# Designing a minibinder for a Runella nucleotidyltransferase domain protein

The target was a polymerase beta nucleotidyltransferase domain-containing protein from Runella.

Target sequence, possibly a single domain: MVSSFAFFDEIKNYLRQQRVTKAALFGSFARGEQHEFSDIDLAIEKEGMTFFELLQMEEDLEKLTQRKIDIVEFSAIKPSIRPYIIKDLIRLV

Starting binder sequence: PSARELLERIAVQLRRHGYSVQPVLRIVKKGYRAGDLEGALRRVIAYLYAELPFEIARDIVERAYAN

The two are predicted to dock like this:
């Protein structure tokens, strides 16, 4: 319970510091189906983000949350699966 | 140019051609985690020639190396 709130706040603060303009949880955490070892799936939007910026964000958030982080850009979500992801989003930024 | 620089340039060219960078990012992520960006670059170039039209793959690689 407390750790869930803490990791959400840590993620929000980190993403704001990185000037991310839009971010949301999806996957098991968004659906309430997470377990102890579930990855945290994030969709983000940031102008001009490079590959290595994205990889650094994953590493930083993994250190902060002690969980595997999978980041995807909103624009990179396949149209065919986008409706399934969007319906479950929990907005963070 | 370094492998890191070339990989970022390839991403730019993929976007310019209207292709998703996600397959390439998956390859780069694996190499980055393994400490082997040179291997990741080789695998990305192989992916481009295997999956994209030849002339587009060639243009992407040529532009990445030219800059």
């Amino acid at each position: 319970m407390v750790s869930s709130f803490a990791f959400f706040d840590e993620i929000k603060n980190y993403l704001r510091q990185q000037r991310v303009t839009k971010a949301a949880l999806f996957g098991s955490f968004a659906r309430g189906e997470q377990h102890e070892f579930s990855d945290i799936d994030l969709a983000i939007e940031k102008e001009g983000m490079t590959f290595f910026e994205l990889l650094q964000m994953e590493e930083d958030l993994e250190k902060l949350t002690q969980r595997k982080i999978d980041i995807v850009e909103f624009s990179a979500i396949k149209p065919s699966i986008r409706p399934y992801i969007i319906k479950d989003l929990i907005r963070l930024v | 140019p370094s492998a890191r620089e070339l990989l970022e340039r390839i991403a730019v060219q993929l976007r310019r051609h209207g292709y998703s960078v996600q397959p390439v990012l998956r390859i780069v992520k694996k190499g980055y985690r393994a400490g082997d960006l040179e291997g990741a670059l080789r695998r990305v170039i192989a992916y481009l020639y295997a999956e994209l039209p030849f002339e587009i793959a060639r243009d992407i690689v040529e532009r990445a190396y030219a800059n």

All structures and outcomes below were computed, and none was confirmed by experiment.

## Round 1: K29A

K29A truncated a lysine in binder helix 2 that lay against target L55 and formed a salt bridge with target E58. The modelled interaction got weaker, so the starting design remained the template. The mutant could not be placed reliably, but alanine presumably lacked the charge and reach for those contacts.

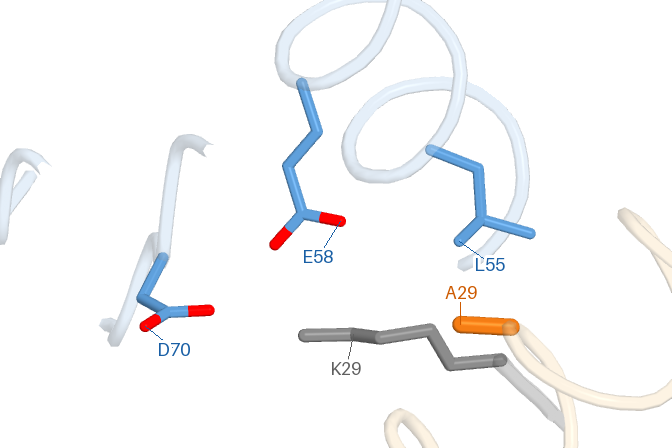
K29A is shown with the old side chain in gray, the new one in orange and target L55, E58 and D70 in blue. Only one of the repeated predictions is pictured each time, with dashes for its possible hydrogen bonds; the text goes by what most predictions agree on, which may be fewer bonds.

## Round 2: R4K

In binder helix 1, R4K replaced an arginine resting on target F52. The mutation was predicted to be neutral and was not kept. Lysine touched the same ring, suggesting that either long side chain could cover it.

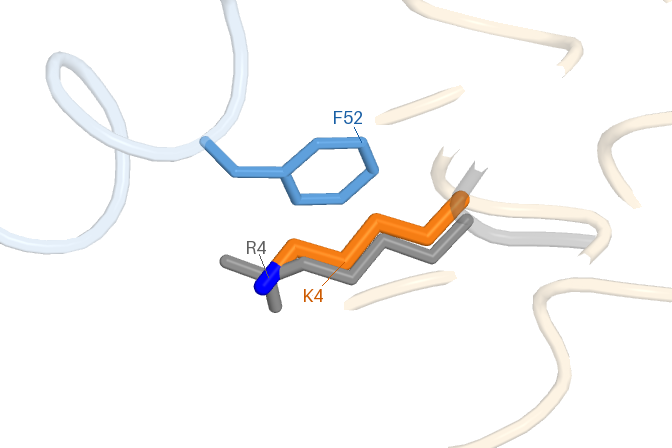
R4K is shown beside target F52.

## Round 3: E8M/Y32H

E8M/Y32H altered both contacting helices. Binder E8 had touched target T50, F51 and F52, hydrogen bonding to T50 and to the backbone of both phenylalanines. Binder Y32 had touched target F52, L55 and E59, with a hydrogen bond to E59.

The pair was predicted to be strongly deleterious. No dependable complex emerged, and the mutations could not be judged separately, although methionine cannot reproduce the hydrogen bonding of a carboxylate.

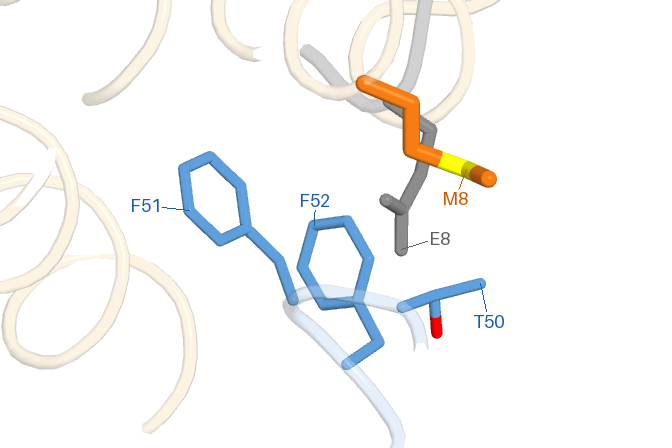
E8M is shown with target T50, F51 and F52.

## Round 4: R4H/E8M

R4H/E8M replaced the binder arginine on target F52 and the glutamate bonded to the nearby target backbone. The modelled interaction became much weaker, and its geometry was uncertain. Two large losses now shared E8M, which cast suspicion on it without isolating it.

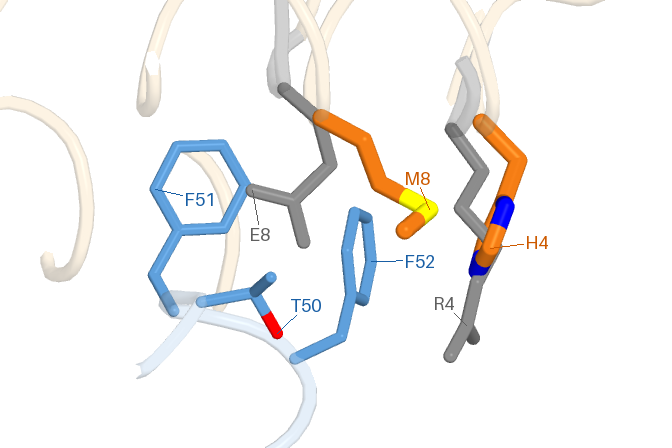
R4H and E8M appear with target T50, F51 and F52.

## Round 5: E8N

E8N changed only the binder glutamate that engaged target T50, F51 and F52. This was predicted to be deleterious, with no trustworthy placement of the binder. Asparagine can form hydrogen bonds, but it is shorter and uncharged, so polarity alone seemed insufficient.

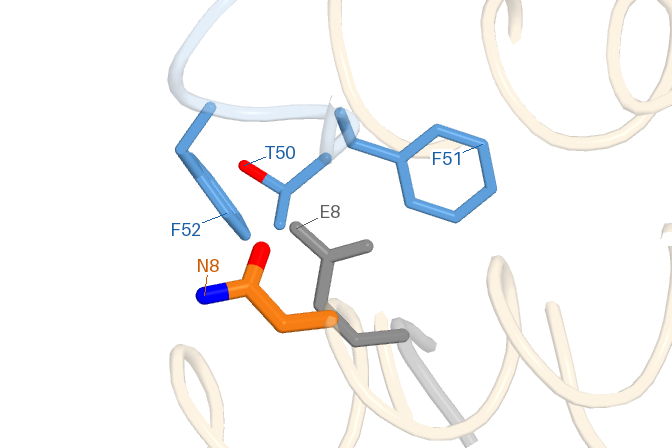
E8N is shown with target T50, F51 and F52.

## Round 6: E8S

E8S put a small hydroxyl side chain where binder E8 had reached the backbone of target F51 and F52. The modelled interaction weakened. The new contacts could not be established, but serine was probably too short to span the same gap.

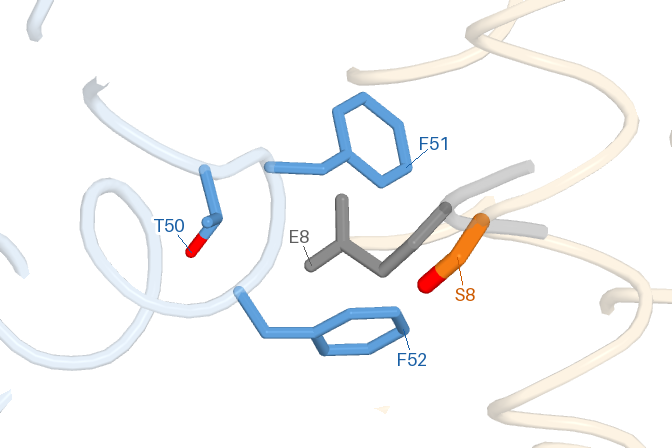
E8S appears beside target T50, F51 and F52.

## Round 7: R4S

R4S shortened the binder side chain lying on target F52. The predicted effect was deleterious, and no reliable arrangement was found. Since lysine had been tolerated, the position seemed to need length, positive charge or both.

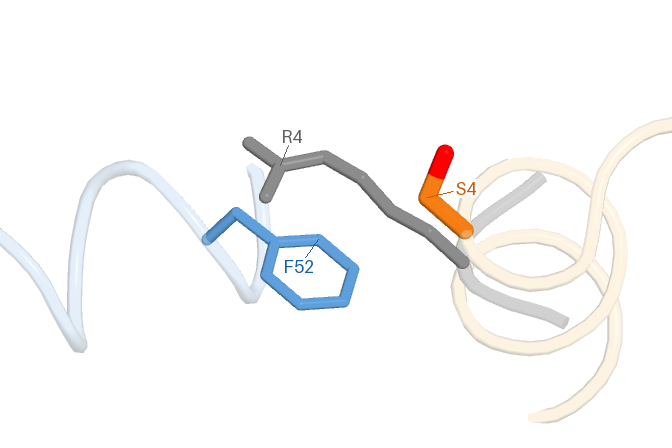
R4S is shown next to target F52.

## Round 8: Y32R

Y32R replaced the binder's helix 2 tyrosine, which touched target F52 and L55 and hydrogen bonded to target E59. The modelled interaction got stronger, and this design became the template.

Binder R32 retained the L55 contact and formed a salt bridge with E59. Elsewhere, binder R15 gained a hydrogen bond to the target M49 backbone, and binder R26 paired with target D70 while approaching the like-charged target K68. Binder E8 lost its hydrogen bond to target T50. Arginine plausibly suited this acidic region, though removing the ring or the wider adjustments could also explain the gain.

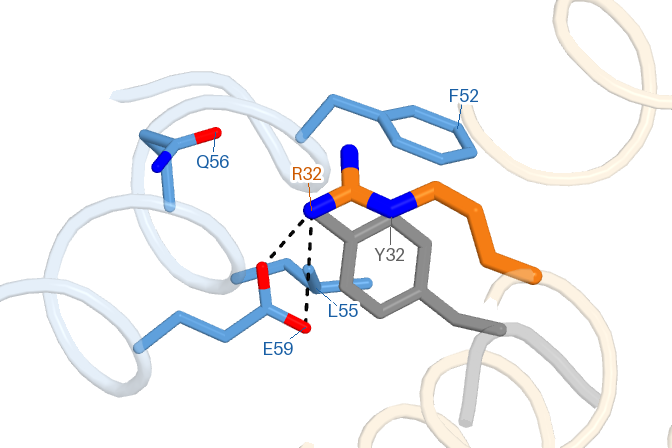
Y32R is shown with target F52, L55, Q56 and E59.

## Round 9: R32F/R33Q

R32F/R33Q removed two positive charges from binder helix 2, where R32 had paired with target E59 and R33 with target E62. A much weaker modelled interaction resulted. Binder F32 still met target L55, and binder Q33 hydrogen bonded to E59, but both salt bridges were gone. Reduced charge complementarity or the return of a ring may have been responsible.

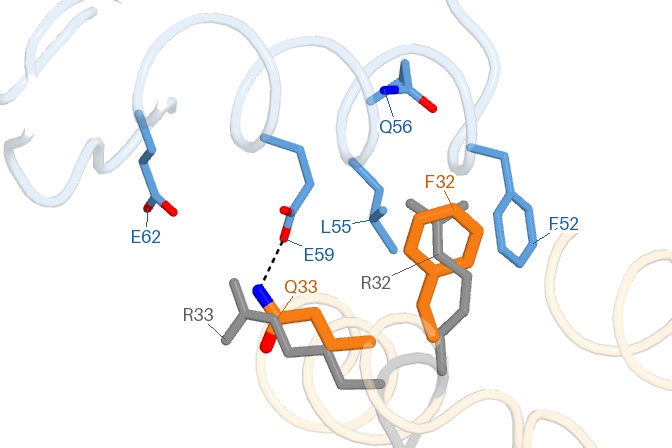
R32F and R33Q appear with target F52, L55, Q56, E59 and E62.

## Round 10: Y19I

Y19I changed a binder loop residue that had no consistent contact with the target. It was predicted to be neutral and was set aside. Isoleucine likewise found no steady partner, which probably explained the result, although nearby binder Q22 gained a hydrogen bond to the backbone of target I71.

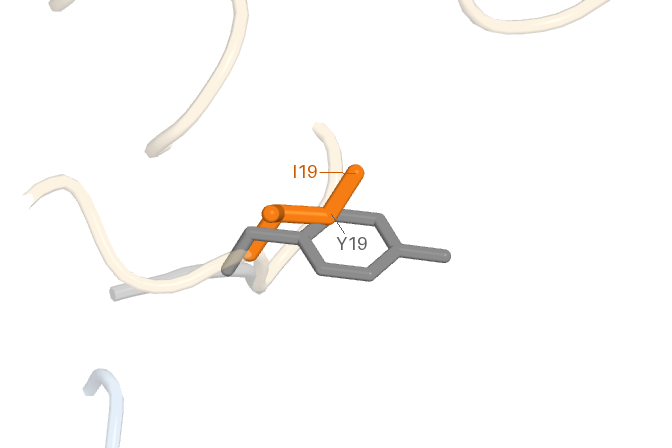
Y19I is shown with no target residue near enough to draw.

## Round 11: E8M/K29N

E8M/K29N replaced binder E8, still bonded to the backbone of target F51 and F52, and binder K29, which now formed salt bridges with target E58 and E62. Together they were predicted to be strongly deleterious. The complex was too uncertain to interpret, but giving up two sets of polar contacts was a likely cause.

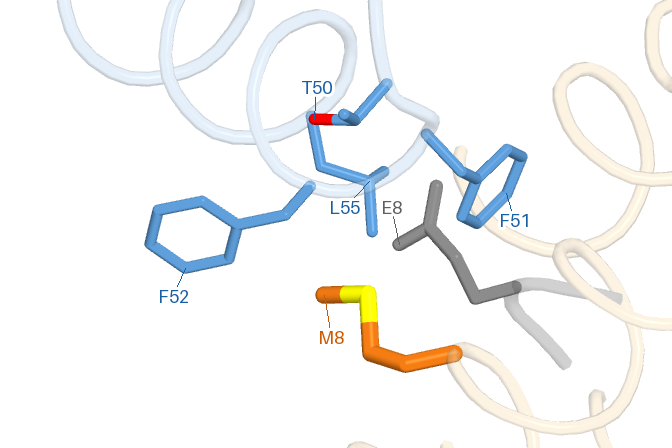
E8M is shown with target T50, F51, F52 and L55.

## Round 12: E8S

E8S was tried on the Y32R template, where binder E8 lay against target T50 and F51 and bonded to the F51 and F52 backbone. The modelled interaction got far weaker. Serine only grazed F52, supporting the idea that a carboxylate had to reach the backbone NH groups.

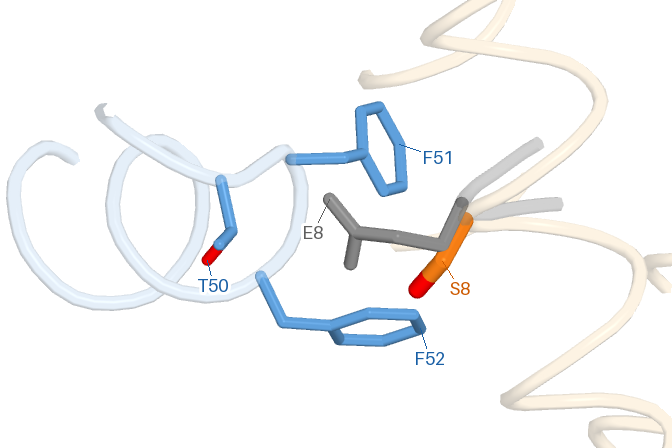
E8S is drawn with target T50, F51 and F52.

## Round 13: Q22S

At the start of binder helix 2, Q22S shortened a glutamine that hydrogen bonded to target D70. The mutation was predicted to be beneficial and joined Y32R in the template.

Serine bonded to the backbone of target I71, and binder R26 no longer sat close to target K68. A similar backbone bond had brought no gain in round 10, so the smaller side chain may have mattered more than the bond alone.

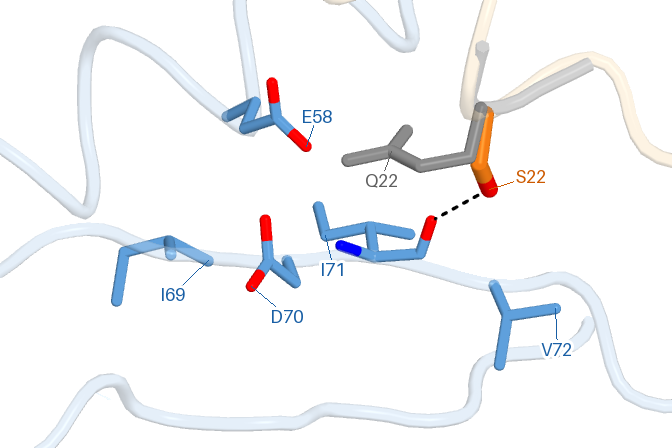
Q22S is shown with target E58, I69, D70, I71 and V72.

## Round 14: S22Q/K29A

S22Q/K29A replaced the binder serine bonded to target I71 and the lysine paired with target E58 and E62. The modelled interaction became weaker. Binder Q22 only brushed target D70 and I71, binder A29 scarcely reached target L55, and binder R33 lost its salt bridge to E62. Rounds 1 and 13 suggested that both mutations contributed.

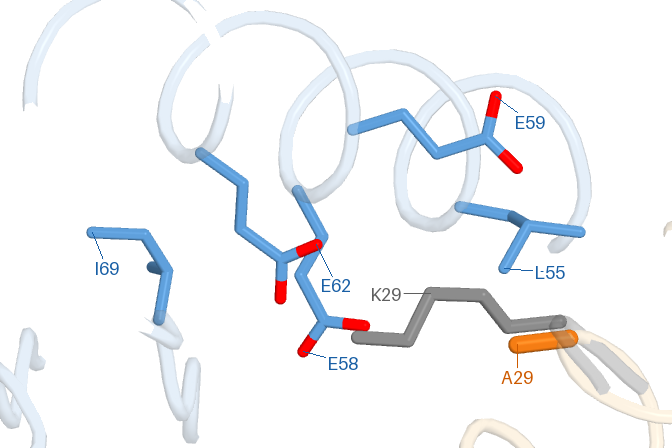
K29A appears with target L55, E58, E59, E62 and I69.

## Round 15: L7I/V24L

L7I/V24L reshaped two hydrophobic binder residues: L7 in helix 1 had touched target F52, and V24 in helix 2 had touched target F51. The modelled interaction strengthened, and both mutations entered the template.

Binder I7 contacted both rings, while L24 stayed on F51. Binder L25 and V28 also gained contacts with target E58 and L55, respectively, although binder R26 again approached target K68. A closer fit around the phenylalanines was the likely reason, but neither mutation could be credited alone.

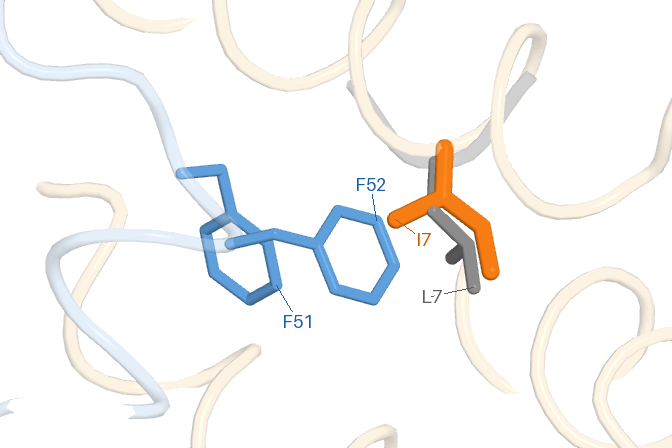
L7I is shown with target F51 and F52.

## Round 16: E8Q

E8Q kept the length but removed the charge of the binder residue bonded to the backbone of target F51 and F52. It was predicted to be deleterious. Glutamine retained the bond to F51 and merely touched F52. An amide has one acceptor oxygen where a carboxylate has two, which probably left it less able to engage both backbone groups.

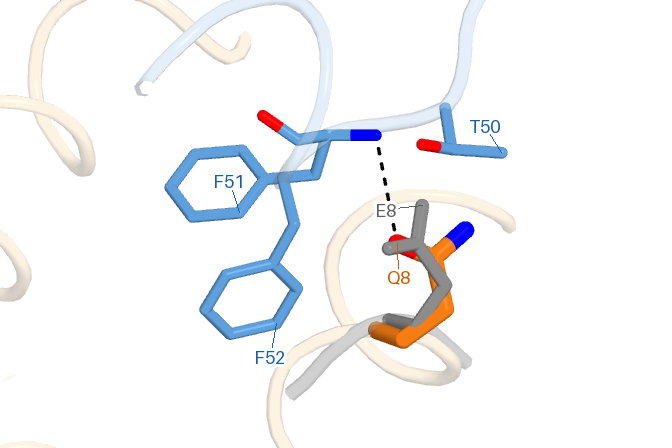
E8Q appears beside target T50, F51 and F52.

## Round 17: R32L

R32L replaced the binder arginine that touched target L55 and paired with target E59. The modelled interaction was about unchanged, and the template kept arginine. Leucine preserved the L55 contact without the salt bridge. The gain in round 8 may therefore have owed more to a nonaromatic side chain against L55 than to charge.

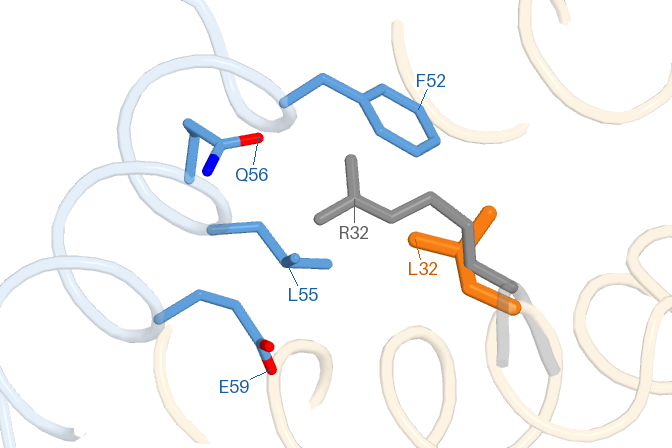
R32L is shown with target F52, L55, Q56 and E59.

## Round 18: I7D

I7D introduced a charge where binder I7 lay against target F51 and F52. The predicted effect was strongly deleterious. The binder shifted, with D7 hydrogen bonding to target T50 and the F51 and F52 backbone, while binder E8 lost its hold on T50 and F51. Aspartate apparently competed for the glutamate's site while sacrificing hydrophobic cover of the rings.

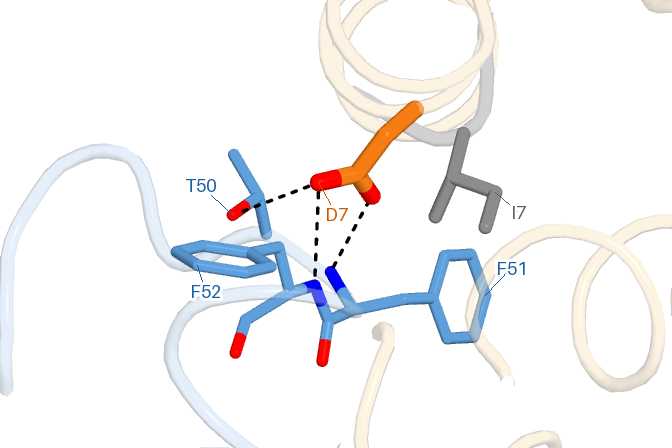
I7D is shown with target T50, F51 and F52, with the old binder superimposed on the new pose.

## Round 19: S22Y

S22Y placed a large ring where binder S22 bonded to the backbone of target I71. The modelled interaction got much weaker. Tyrosine touched I71 and hydrogen bonded to target D70, but lacked the backbone bond. As with glutamine, its bulk may have hindered a close approach.

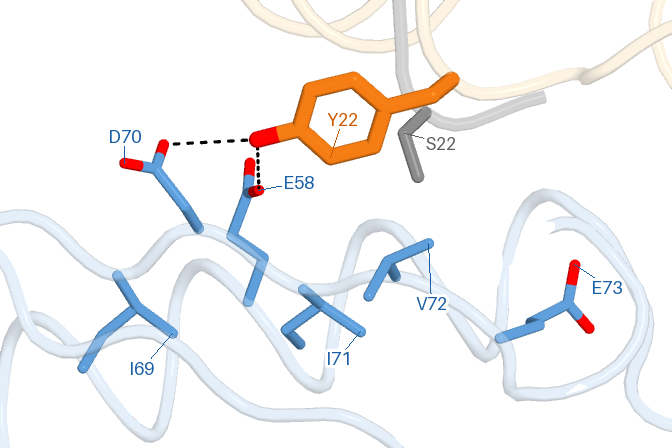
S22Y appears with target E58, I69, D70, I71, V72 and E73.

## What the predictions favored

The best design was the template from round 15, carrying L7I/Q22S/V24L/Y32R. Its interface was confidently predicted, and its modelled interaction was far stronger than that of the starting design.

Final binder sequence: PSARELIERIAVQLRRHGYSVSPLLRIVKKGRRAGDLEGALRRVIAYLYAELPFEIARDIVERAYAN

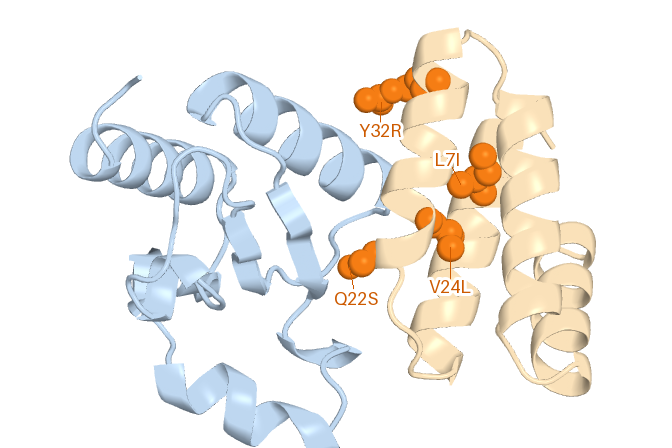
The final complex is shown with the target in pale blue, the binder in pale orange and the side chains that differ from the start as orange spheres.

The predictions favored hydrophobic cover for target F51, F52 and L55, supplied by binder I7 and L24 along with A11, V21, L25 and V28, four positions that were never varied. Beside this patch they favored glutamate at binder position 8, bonded to the target backbone, and arginine or lysine at position 4.

Facing target E58, E59 and E62, the preferred binder surface was basic. Lysine at position 29 had the clearest support, R33 was never tested alone, and position 32 accepted arginine or leucine. At binder position 22, a small serine reaching the target I71 backbone did best.

The binder changes that the predictions argued against were replacing E8, truncating R4 or K29, putting an acid at position 7, adding bulk at position 22, and exchanging R32 and R33 together for uncharged residues.